Interviewer: The target is a PadR family transcriptional regulator from Parvibaculum.

Target sequence: MRNRKMFGHAHRHRHGRGPGDGFEGFEEMGGGRGWGRRHRRRRGRIFEQGDLRFLILGLIAEKLRHGYEIIKAIEEETGGAYTPSPGVIYPTLTLLEEMGQIAATEGDGNRKQFAITAEGEAYLAENRSAAEAVKARMREVASEQADRPAPEIQRAIENLRNVLYMRGERGPIDRDEAKRIAETLDRAARDIENG

Starting minibinder: MSEEIEERIRELLRELKKYAEEVNRDDKEMVADILEVIAVLLKYGEYISPEDFEGMKERIESNKPYLFRRNPEAARLLEEAERIYEEAFG

Computed backbone of the complex, before any changes:
């Protein structure tokens, strides 16, 4: 049966309706920290839309960058807590270019890179307090992530968790399948230990 | 980008949107990432370098490898988008 819901109606996974700071009501998959995953990826706004423009403009002010480098830089500077999507980054780049704050240039080879303009530098200077607040927020988020595994490892763990969730939703896991799953996980652990 | 290339990308978007209606909730999120990359190609392809596209594709593939095993049609559409991108901008 074809579902009328389209691409733009992504399901929200947040359940935080309790008192406190608004994120205290996370439902736990396994109840504790033993699995290393108790927070759902916080897909709420770590940054407002205006914050992202300062962040992107500031990154381009540091050096020439193409669009995916900006995505990676933000991911790195937040310790993996936030990876902006292409659907957020590229429209923002076009907006900044239309405002005259960045200019597209030919990079090495056929790469398209962006450089900050004098207007973009003036905009950052006029909004120094807000731009500095965004950078401070990034550093706070990154320090909160300091004890977490590298972003690549975090993503792999989340993918494994999703696979197990989806399998569990199809029905009970019998003993033979449970042994196969456990053997697979034990093998991965052994490879990591020996690698 | 030529109007022929643009229409081919629009066709991919229409096809993937129809596919997205048929998948379960968890797969919808994974398919939405592919939809977003293809939609970005349509509107912002001139701003996307080959390294950008490869990075986005690789992220989808490494974050959601289960998607490709369960949804080979979505994987096929992403690969076709890459071919169209290379024809238009490579």
């Amino acid at each position: 049966m074809r579902n009328r819901k389209m691409f733009g109606h992504a399901h929200r996974h947040r359940h935080g309706r309790g008192p406190g700071d608004g994120f205290e009501g996370f439902e736990e998959m396994g109840g504790g920290r033993g699995w290393g995953r108790r927070h759902r990826r916080r897909r709420g706004r770590i940054f407002e839309q205006g914050d992202l423009r300062f962040l992107i403009l500031g990154l381009i002010a540091e050096k020439l960058r193409h669009g995916y480098e900006i995505i990676k830089a933000i991911e790195e500077e937040t310790g993996g807590a936030y990876t902006p999507s292409p659907g957020v980054i590229y429209p923002t780049l076009t907006l900044l270019e239309e405002m005259g704050q960045i200019a597209a240039t030919e990079g090495d080879g056929n790469r398209k890179q962006f450089a900050i303009t004098a207007e973009g530098e003036a905009y950052l200077a006029e909004n120094r307090s807000a731009a500095e607040a965004v950078k401070a927020r990034m550093r706070e988020v990154a320090s909160e992530q300091a004890d977490r595994p590298a972003p690549e490892i975090q993503r792999a763990i989340e993918n494994l968790r999703n696979v197990l969730y989806m399998r569990g939703e199809r029905g009970p896991i019998d003993r033979d399948e449970a042994k196969r799953i456990a053997e697979t996980l034990d093998r991965a652990a052994r490879d990591i230990e020996n690698g | 980008m030529s109007e022929e290339i643009e229409e081919r990308i629009r066709e991919l978007l229409r096809e993937l949107k129809k596919y997205a209606e048929e998948v379960n909730r968890d797969d919808k999120e994974m398919v939405a990432d592919i939809l977003e990359v293809i939609a970005v190609l349509l509107k912002y392809g001139e701003y996307i370098s080959p390294e950008d596209f490869e990075g986005m594709k690789e992220r989808i593939e490494s974050n959601k490898p289960y998607l490709f095993r369960r949804n080979p049609e979505a994987a096929r559409l992403l690969e076709e988008a890459e071919r169209i991108y290379e024809e238009a901008f490579g």

Designer: All structures and binding effects here are computed predictions, not experimental findings.

Interviewer: The first candidate is Lys28Ala + Glu36Phe + Tyr44Phe + Glu51Ser. In binder helix 2, Glu36 hydrogen-bonds to target Ser85 and Gly87, Tyr44 lies against target Tyr90, Pro91 and Thr94, and Lys28 is free. Helix 3's Glu51 grazes target His66. Should we expect poorer binding?

Designer: Yes, far poorer, with no reliable pose. Phenylalanine cannot replace Glu36's hydrogen bonds, one possible cause among four.

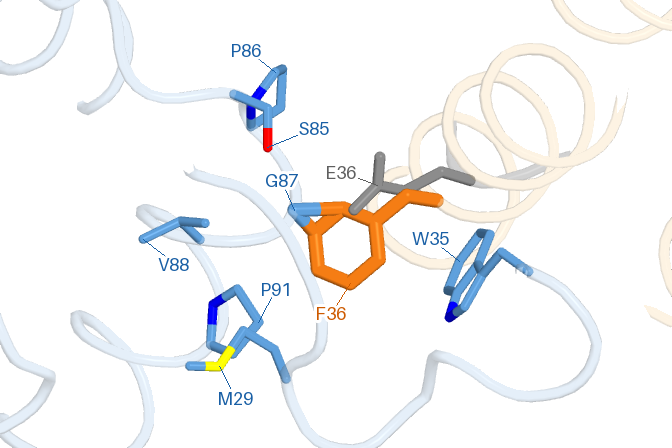
Glu36Phe near target Ser85 and Gly87, with old side chains gray, new ones orange and target residues blue. These views use one predicted model apiece and draw its polar contacts as dashes; the discussion ignores those that don't recur across predictions.

Interviewer: Next is Glu29Asp + Tyr47Met + Arg59His + Ser62Glu. Glu29 is free, while Tyr47, late in helix 2, contacts target Tyr90, Glu97 and Phe114. In helix 3, Arg59 pairs with target Glu75 and Ser62 brushes Arg155. Does this improve or spoil binding?

Designer: Predicted binding improves, making this the current lead. Met47 meets target Tyr90, Leu93, Thr94 and Phe114, a largely hydrophobic patch that may suit it. His59 hydrogen-bonds to target Trp35, and Glu62 bonds to Arg155 through backbone. The credit is shared.

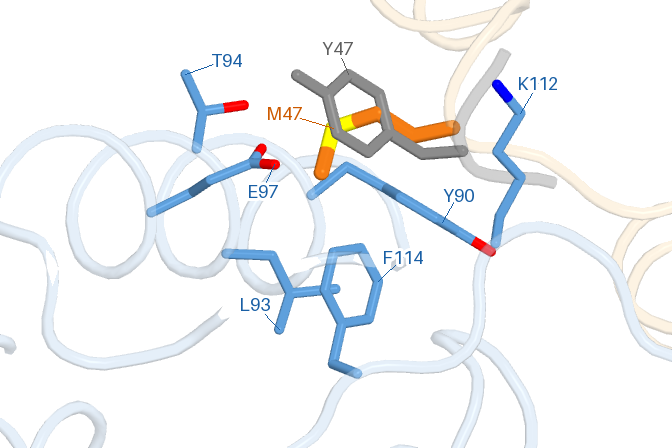
Tyr47Met among target Tyr90, Leu93 and Phe114.

Interviewer: Glu62Arg + Asn63Thr changes that Glu62 and its neighbor, which hydrogen-bonds to target Arg38. Is it likely to hurt?

Designer: Yes, it likely does. Both bonds give way to glancing contacts, and Arg62 may be repelled by target Arg155.

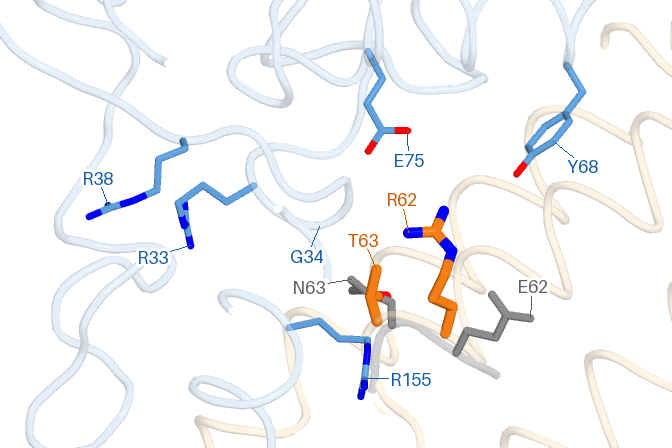
Glu62Arg + Asn63Thr near target Arg38 and Arg155.

Interviewer: Take Asp33Phe + Tyr44Leu + Gly55Phe + Tyr66Ser. Asp33 in helix 2 touches target Trp35, Tyr44 covers Tyr90 and Pro91, Gly55 in helix 3 bonds to Tyr68, and loop residue Tyr66 contacts Val163 and Met166. Is affinity gained or lost?

Designer: Predicted affinity falls sharply, and no dependable complex emerges. A ring may not fit where glycine sat, and positions 44 and 66 lose aromatic surface.

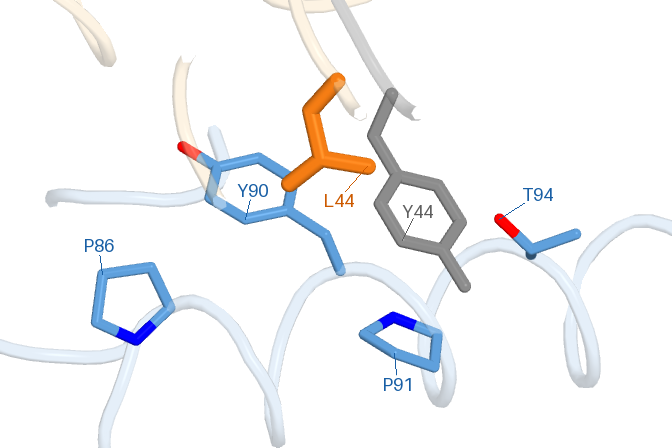
Tyr44Leu overlaid on the lead's pose, near target Tyr90 and Pro91.

Interviewer: In Arg25Leu + Asp29Glu + Asp33Glu + Asp52Gln, Arg25 is free, Asp29 grazes target Arg33 and Arg37, and Asp33 touches Trp35. Helix 3's Asp52 hydrogen-bonds to target His66, Tyr90 and the Tyr68 backbone. Would dropping this candidate mean missing a better binder?

Designer: No, modelled binding declines steeply, leaving no trustworthy pose. Longer, neutral glutamine may disrupt Asp52's network.

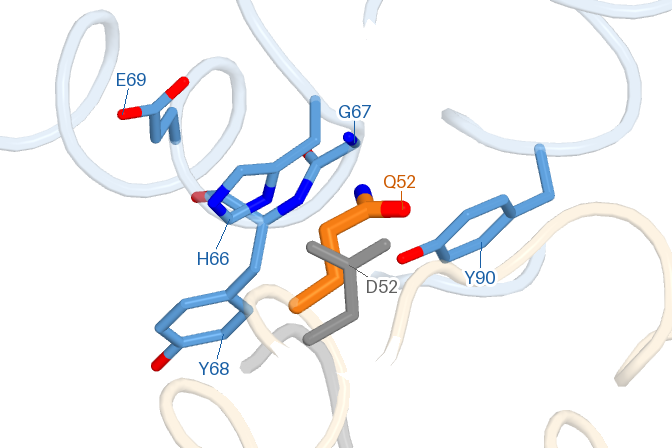
Asp52Gln overlaid on the lead's pose, near target His66, Tyr68 and Tyr90.

Interviewer: Consider Asp26Tyr + Asp33Tyr + Met47Trp + Glu51Gln. Asp26, early in helix 2, touches target Tyr165, Asp33 meets Trp35, Met47 occupies its patch, and Glu51 skims His66. Might it bind more poorly?

Designer: Yes, poorer binding is expected. Tyr26 gains a bond to target Glu169, but Trp47 misses Leu93, the binder shifts, and Asp52 loses target His66. Added bulk may displace it.

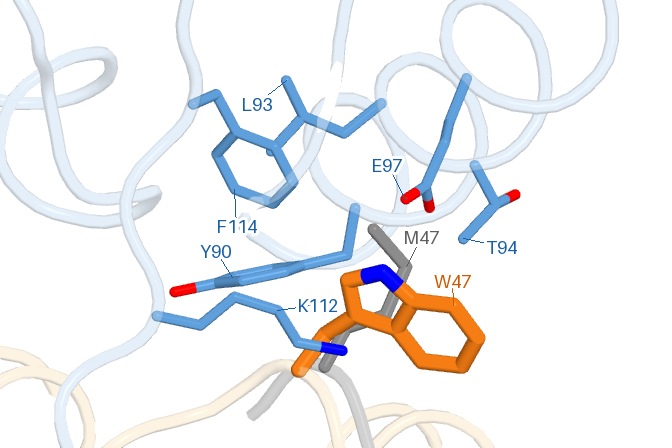
Met47Trp near target Tyr90, Leu93 and Phe114.

Interviewer: What does Glu46Lys + Asp52Ser + Met56Ile + Pro65Ser do to binding? Besides Asp52's network, it involves Glu46's backbone bond to target Lys112, helix 3's Met56 against Trp35, Tyr68 and Pro86, and loop Pro65 against Asn159.

Designer: It is predicted to spoil it badly, with no settled pose. Serine may be too short for Asp52's partners, and branched isoleucine may fit differently from methionine.

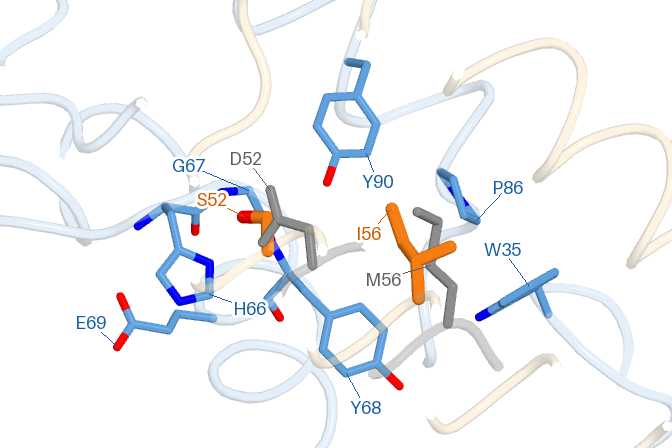
Asp52Ser + Met56Ile overlaid on the lead's pose, near target Trp35, Tyr68 and Tyr90.

Interviewer: Is Glu51Gln + Asp52Ser likely to hurt? Glu51 only skims target His66 and Asn110, while Asp52 holds its network.

Designer: Yes, severely; the model cannot place the binder reliably. An earlier candidate with Gln51 still docked, so suspicion falls on Ser52.

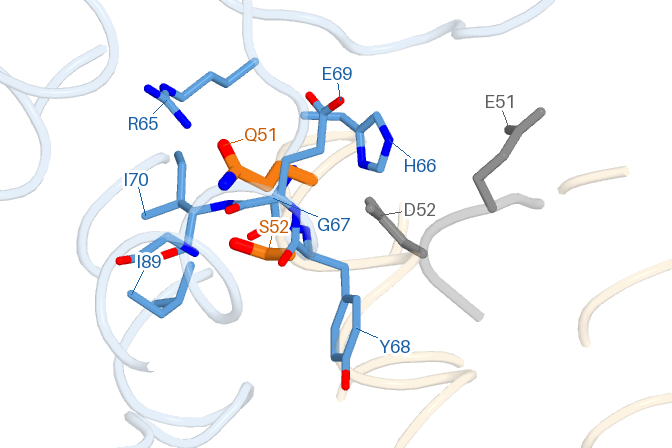
Glu51Gln + Asp52Ser overlaid on the lead's pose, near target His66 and Tyr68.

Interviewer: Does Val37Ala + Val40Phe + Gly55Ala + Glu62Ser gain or lose affinity? Helix 2's Val37 touches target Trp35, and Val40 touches Pro86 and Tyr90. Gly55 and Glu62 make backbone bonds to target Tyr68 and Arg155.

Designer: It loses heavily in the prediction, without a credible pose. Positions 40 and 55 may lack room for larger side chains.

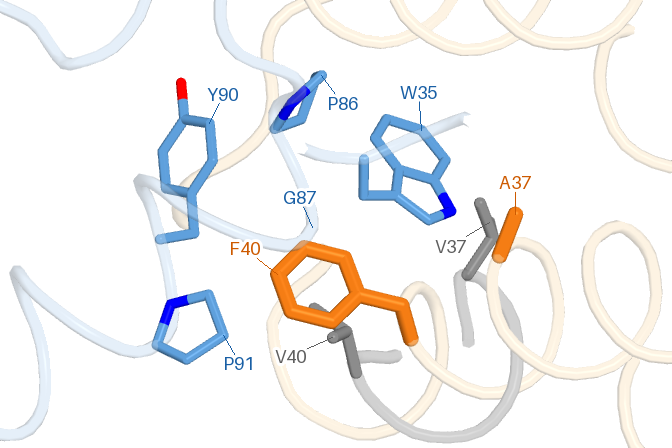
Val37Ala + Val40Phe near target Trp35, Pro86 and Tyr90.

Interviewer: Ile48Leu + Lys64Tyr alters loop residues touching target Tyr90 and Arg33, respectively. Would skipping it cost us a better binder?

Designer: Yes, it is predicted to bind better and becomes the current lead. Leu48 stays on target Tyr90, Tyr64 grazes Gly34, and Glu51 settles against His66. These small differences don't clearly explain the gain.

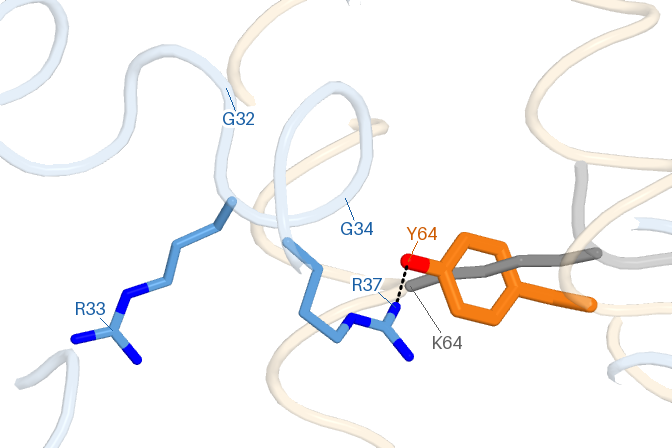
Lys64Tyr near target Arg33 and Gly34.

Interviewer: Lys28Ile + Asp33Tyr + Lys43Glu + Asp52Leu replaces two free helix 2 lysines, the aspartate on target Trp35, and Asp52 with its network. Is poorer binding expected?

Designer: Yes, much poorer, with the placement uncertain. Leucine approximates aspartate's shape but cannot make its side-chain hydrogen bonds, a plausible cause.

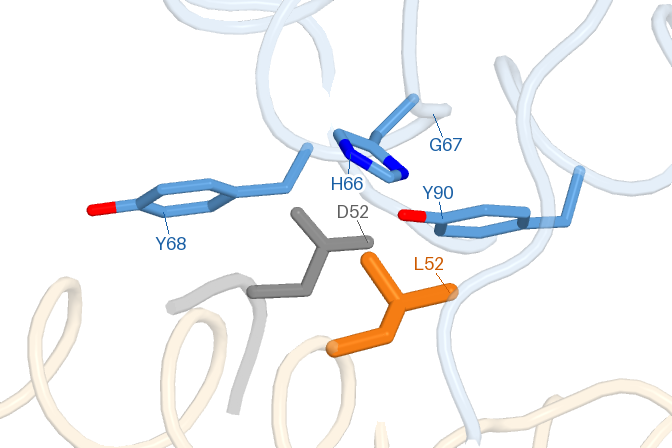
Asp52Leu near target His66, Tyr68 and Tyr90.

Interviewer: Does Tyr44Lys + Met47Glu + Met56Ile + Glu62Ser help or harm? Tyr44 and Met47 flank target Tyr90, Met56 touches Trp35, Tyr68 and Pro86, and Glu62 now has a backbone bond to Asn159.

Designer: It should do serious harm; no convincing pose appears. Charges at 44 and 47 probably suit this hydrophobic surface poorly.

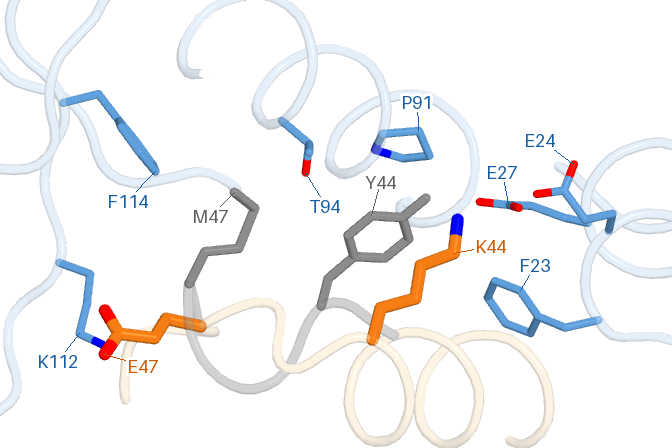
Tyr44Lys + Met47Glu overlaid on the lead's pose, near target Pro91 and Phe114.

Interviewer: Asn24His + Glu86Arg changes a loop residue and a helix 4 residue, neither in steady target contact. Will it hurt?

Designer: No, predicted binding stays about the same, and so the current lead stands. His24 only brushes target Tyr165 and Glu169, and Arg86 makes no lasting contact.

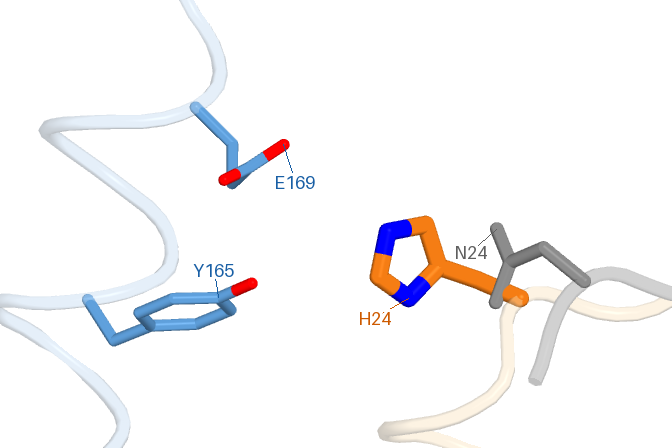
Asn24His near target Tyr165 and Glu169.

Interviewer: With Asp29Glu + Ala32Met + Met47Glu + Glu62Asp, is affinity gained or lost? Asp29 skims target Arg33 and Arg37, Ala32 is free, Met47 fills its patch, and Glu62 bonds to Asn159.

Designer: A large loss is predicted, with no reliable docking. Glu47 may be costly beside target Leu93 and Phe114, though Glu29 also appeared in an earlier steep decline.

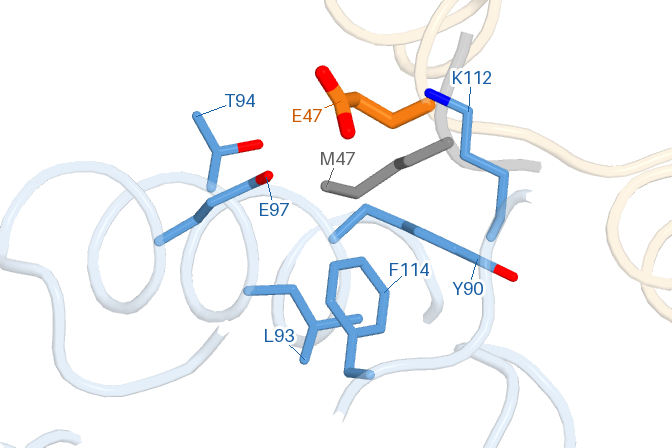
Met47Glu near target Leu93, Glu97 and Phe114.

Interviewer: In Glu21Lys + Asn24His + Asp26Leu + Leu67Tyr, only Asp26 steadily touches the target, at Tyr165. Glu21 sits in helix 1, the other two in loops. Would dropping it forfeit a better binder?

Designer: Yes, modelled binding improves, and it becomes the current lead. His24 hydrogen-bonds to target Glu169, Leu26 rests on Asn162 and Tyr165, and Tyr67 bonds to Asn159 and Asn162. Lys21 stays free. His24 did little earlier, so the gain probably needs Leu26 or Tyr67.

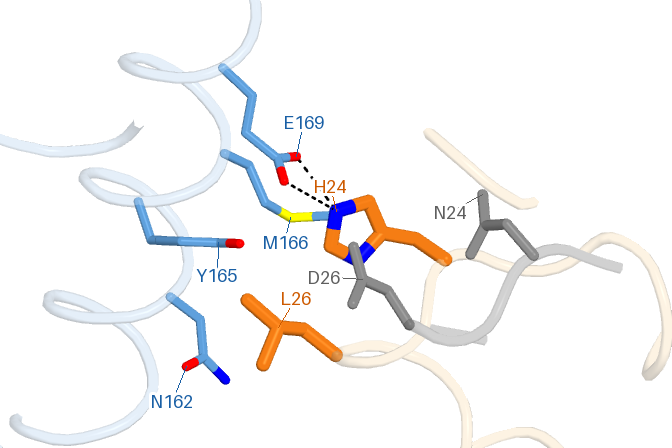
Asn24His + Asp26Leu near target Asn162, Tyr165 and Glu169.

Interviewer: Might Asp29Tyr + Glu36Tyr bind more poorly? Asp29 now hydrogen-bonds to the target's Arg33 backbone, and Glu36 to Ser85 and Gly87.

Designer: Yes, far poorer binding is expected. The tyrosines touch the target but make none of those bonds, and Asp52 loses target His66. Bulk apparently cannot replace these polar contacts.

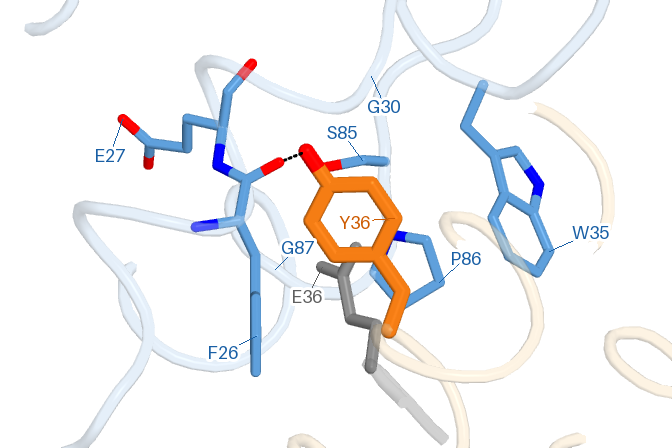
Glu36Tyr near target Trp35, Ser85 and Gly87.

Interviewer: Does Arg25Asp + Tyr44Leu improve or spoil binding? Helix 2's Arg25 now hydrogen-bonds to target Tyr165, and Tyr44 covers Tyr90 and Pro91.

Designer: Predicted binding suffers greatly. Asp25 loses its contact, while Leu44 keeps both neighbors with a smaller surface. Either could be responsible.

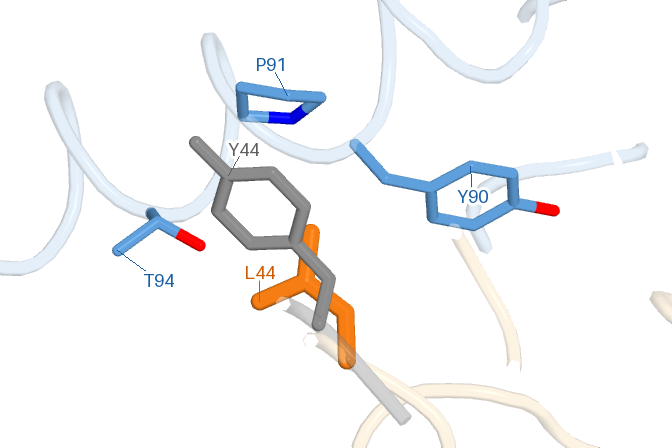
Tyr44Leu near target Tyr90 and Pro91.

Interviewer: Which design comes out best?

Designer: The current lead, predicted to bind far better than the start. It carries Glu21Lys + Asn24His + Asp26Leu + Glu29Asp + Tyr47Met + Ile48Leu + Arg59His + Ser62Glu + Lys64Tyr + Leu67Tyr.

Final sequence: MSEEIEERIRELLRELKKYAKEVHRLDKDMVADILEVIAVLLKYGEMLSPEDFEGMKEHIEENYPYYFRRNPEAARLLEEAERIYEEAFG

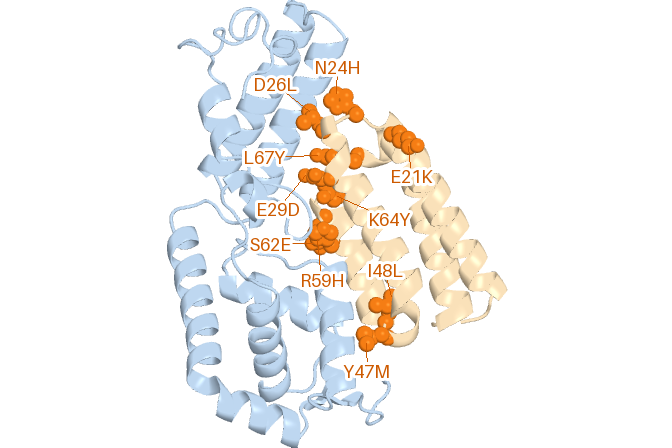
The final complex, target pale blue and binder pale orange, with changed side chains as orange spheres.

Interviewer: What does this target want from a binder?

Designer: The predictions favor two acidic anchors: Asp52 for target His66, Tyr68 and Tyr90, and Glu36 for target Ser85 and Gly87. They favor hydrophobic Val40, Tyr44, Met47 and Leu48 around target Tyr90, Met56 and His59 against target Trp35, and tiny Gly55 beside target Tyr68. Along the target's helix from Asn159 to Glu169, they favor Leu26 for packing and His24, Arg25 and Tyr67 for hydrogen bonds.

They disfavor replacing either anchor or Tyr44, putting glutamate at 47, and enlarging 40 or 55. Because the substitutions came in groups, each single-position preference remains an inference.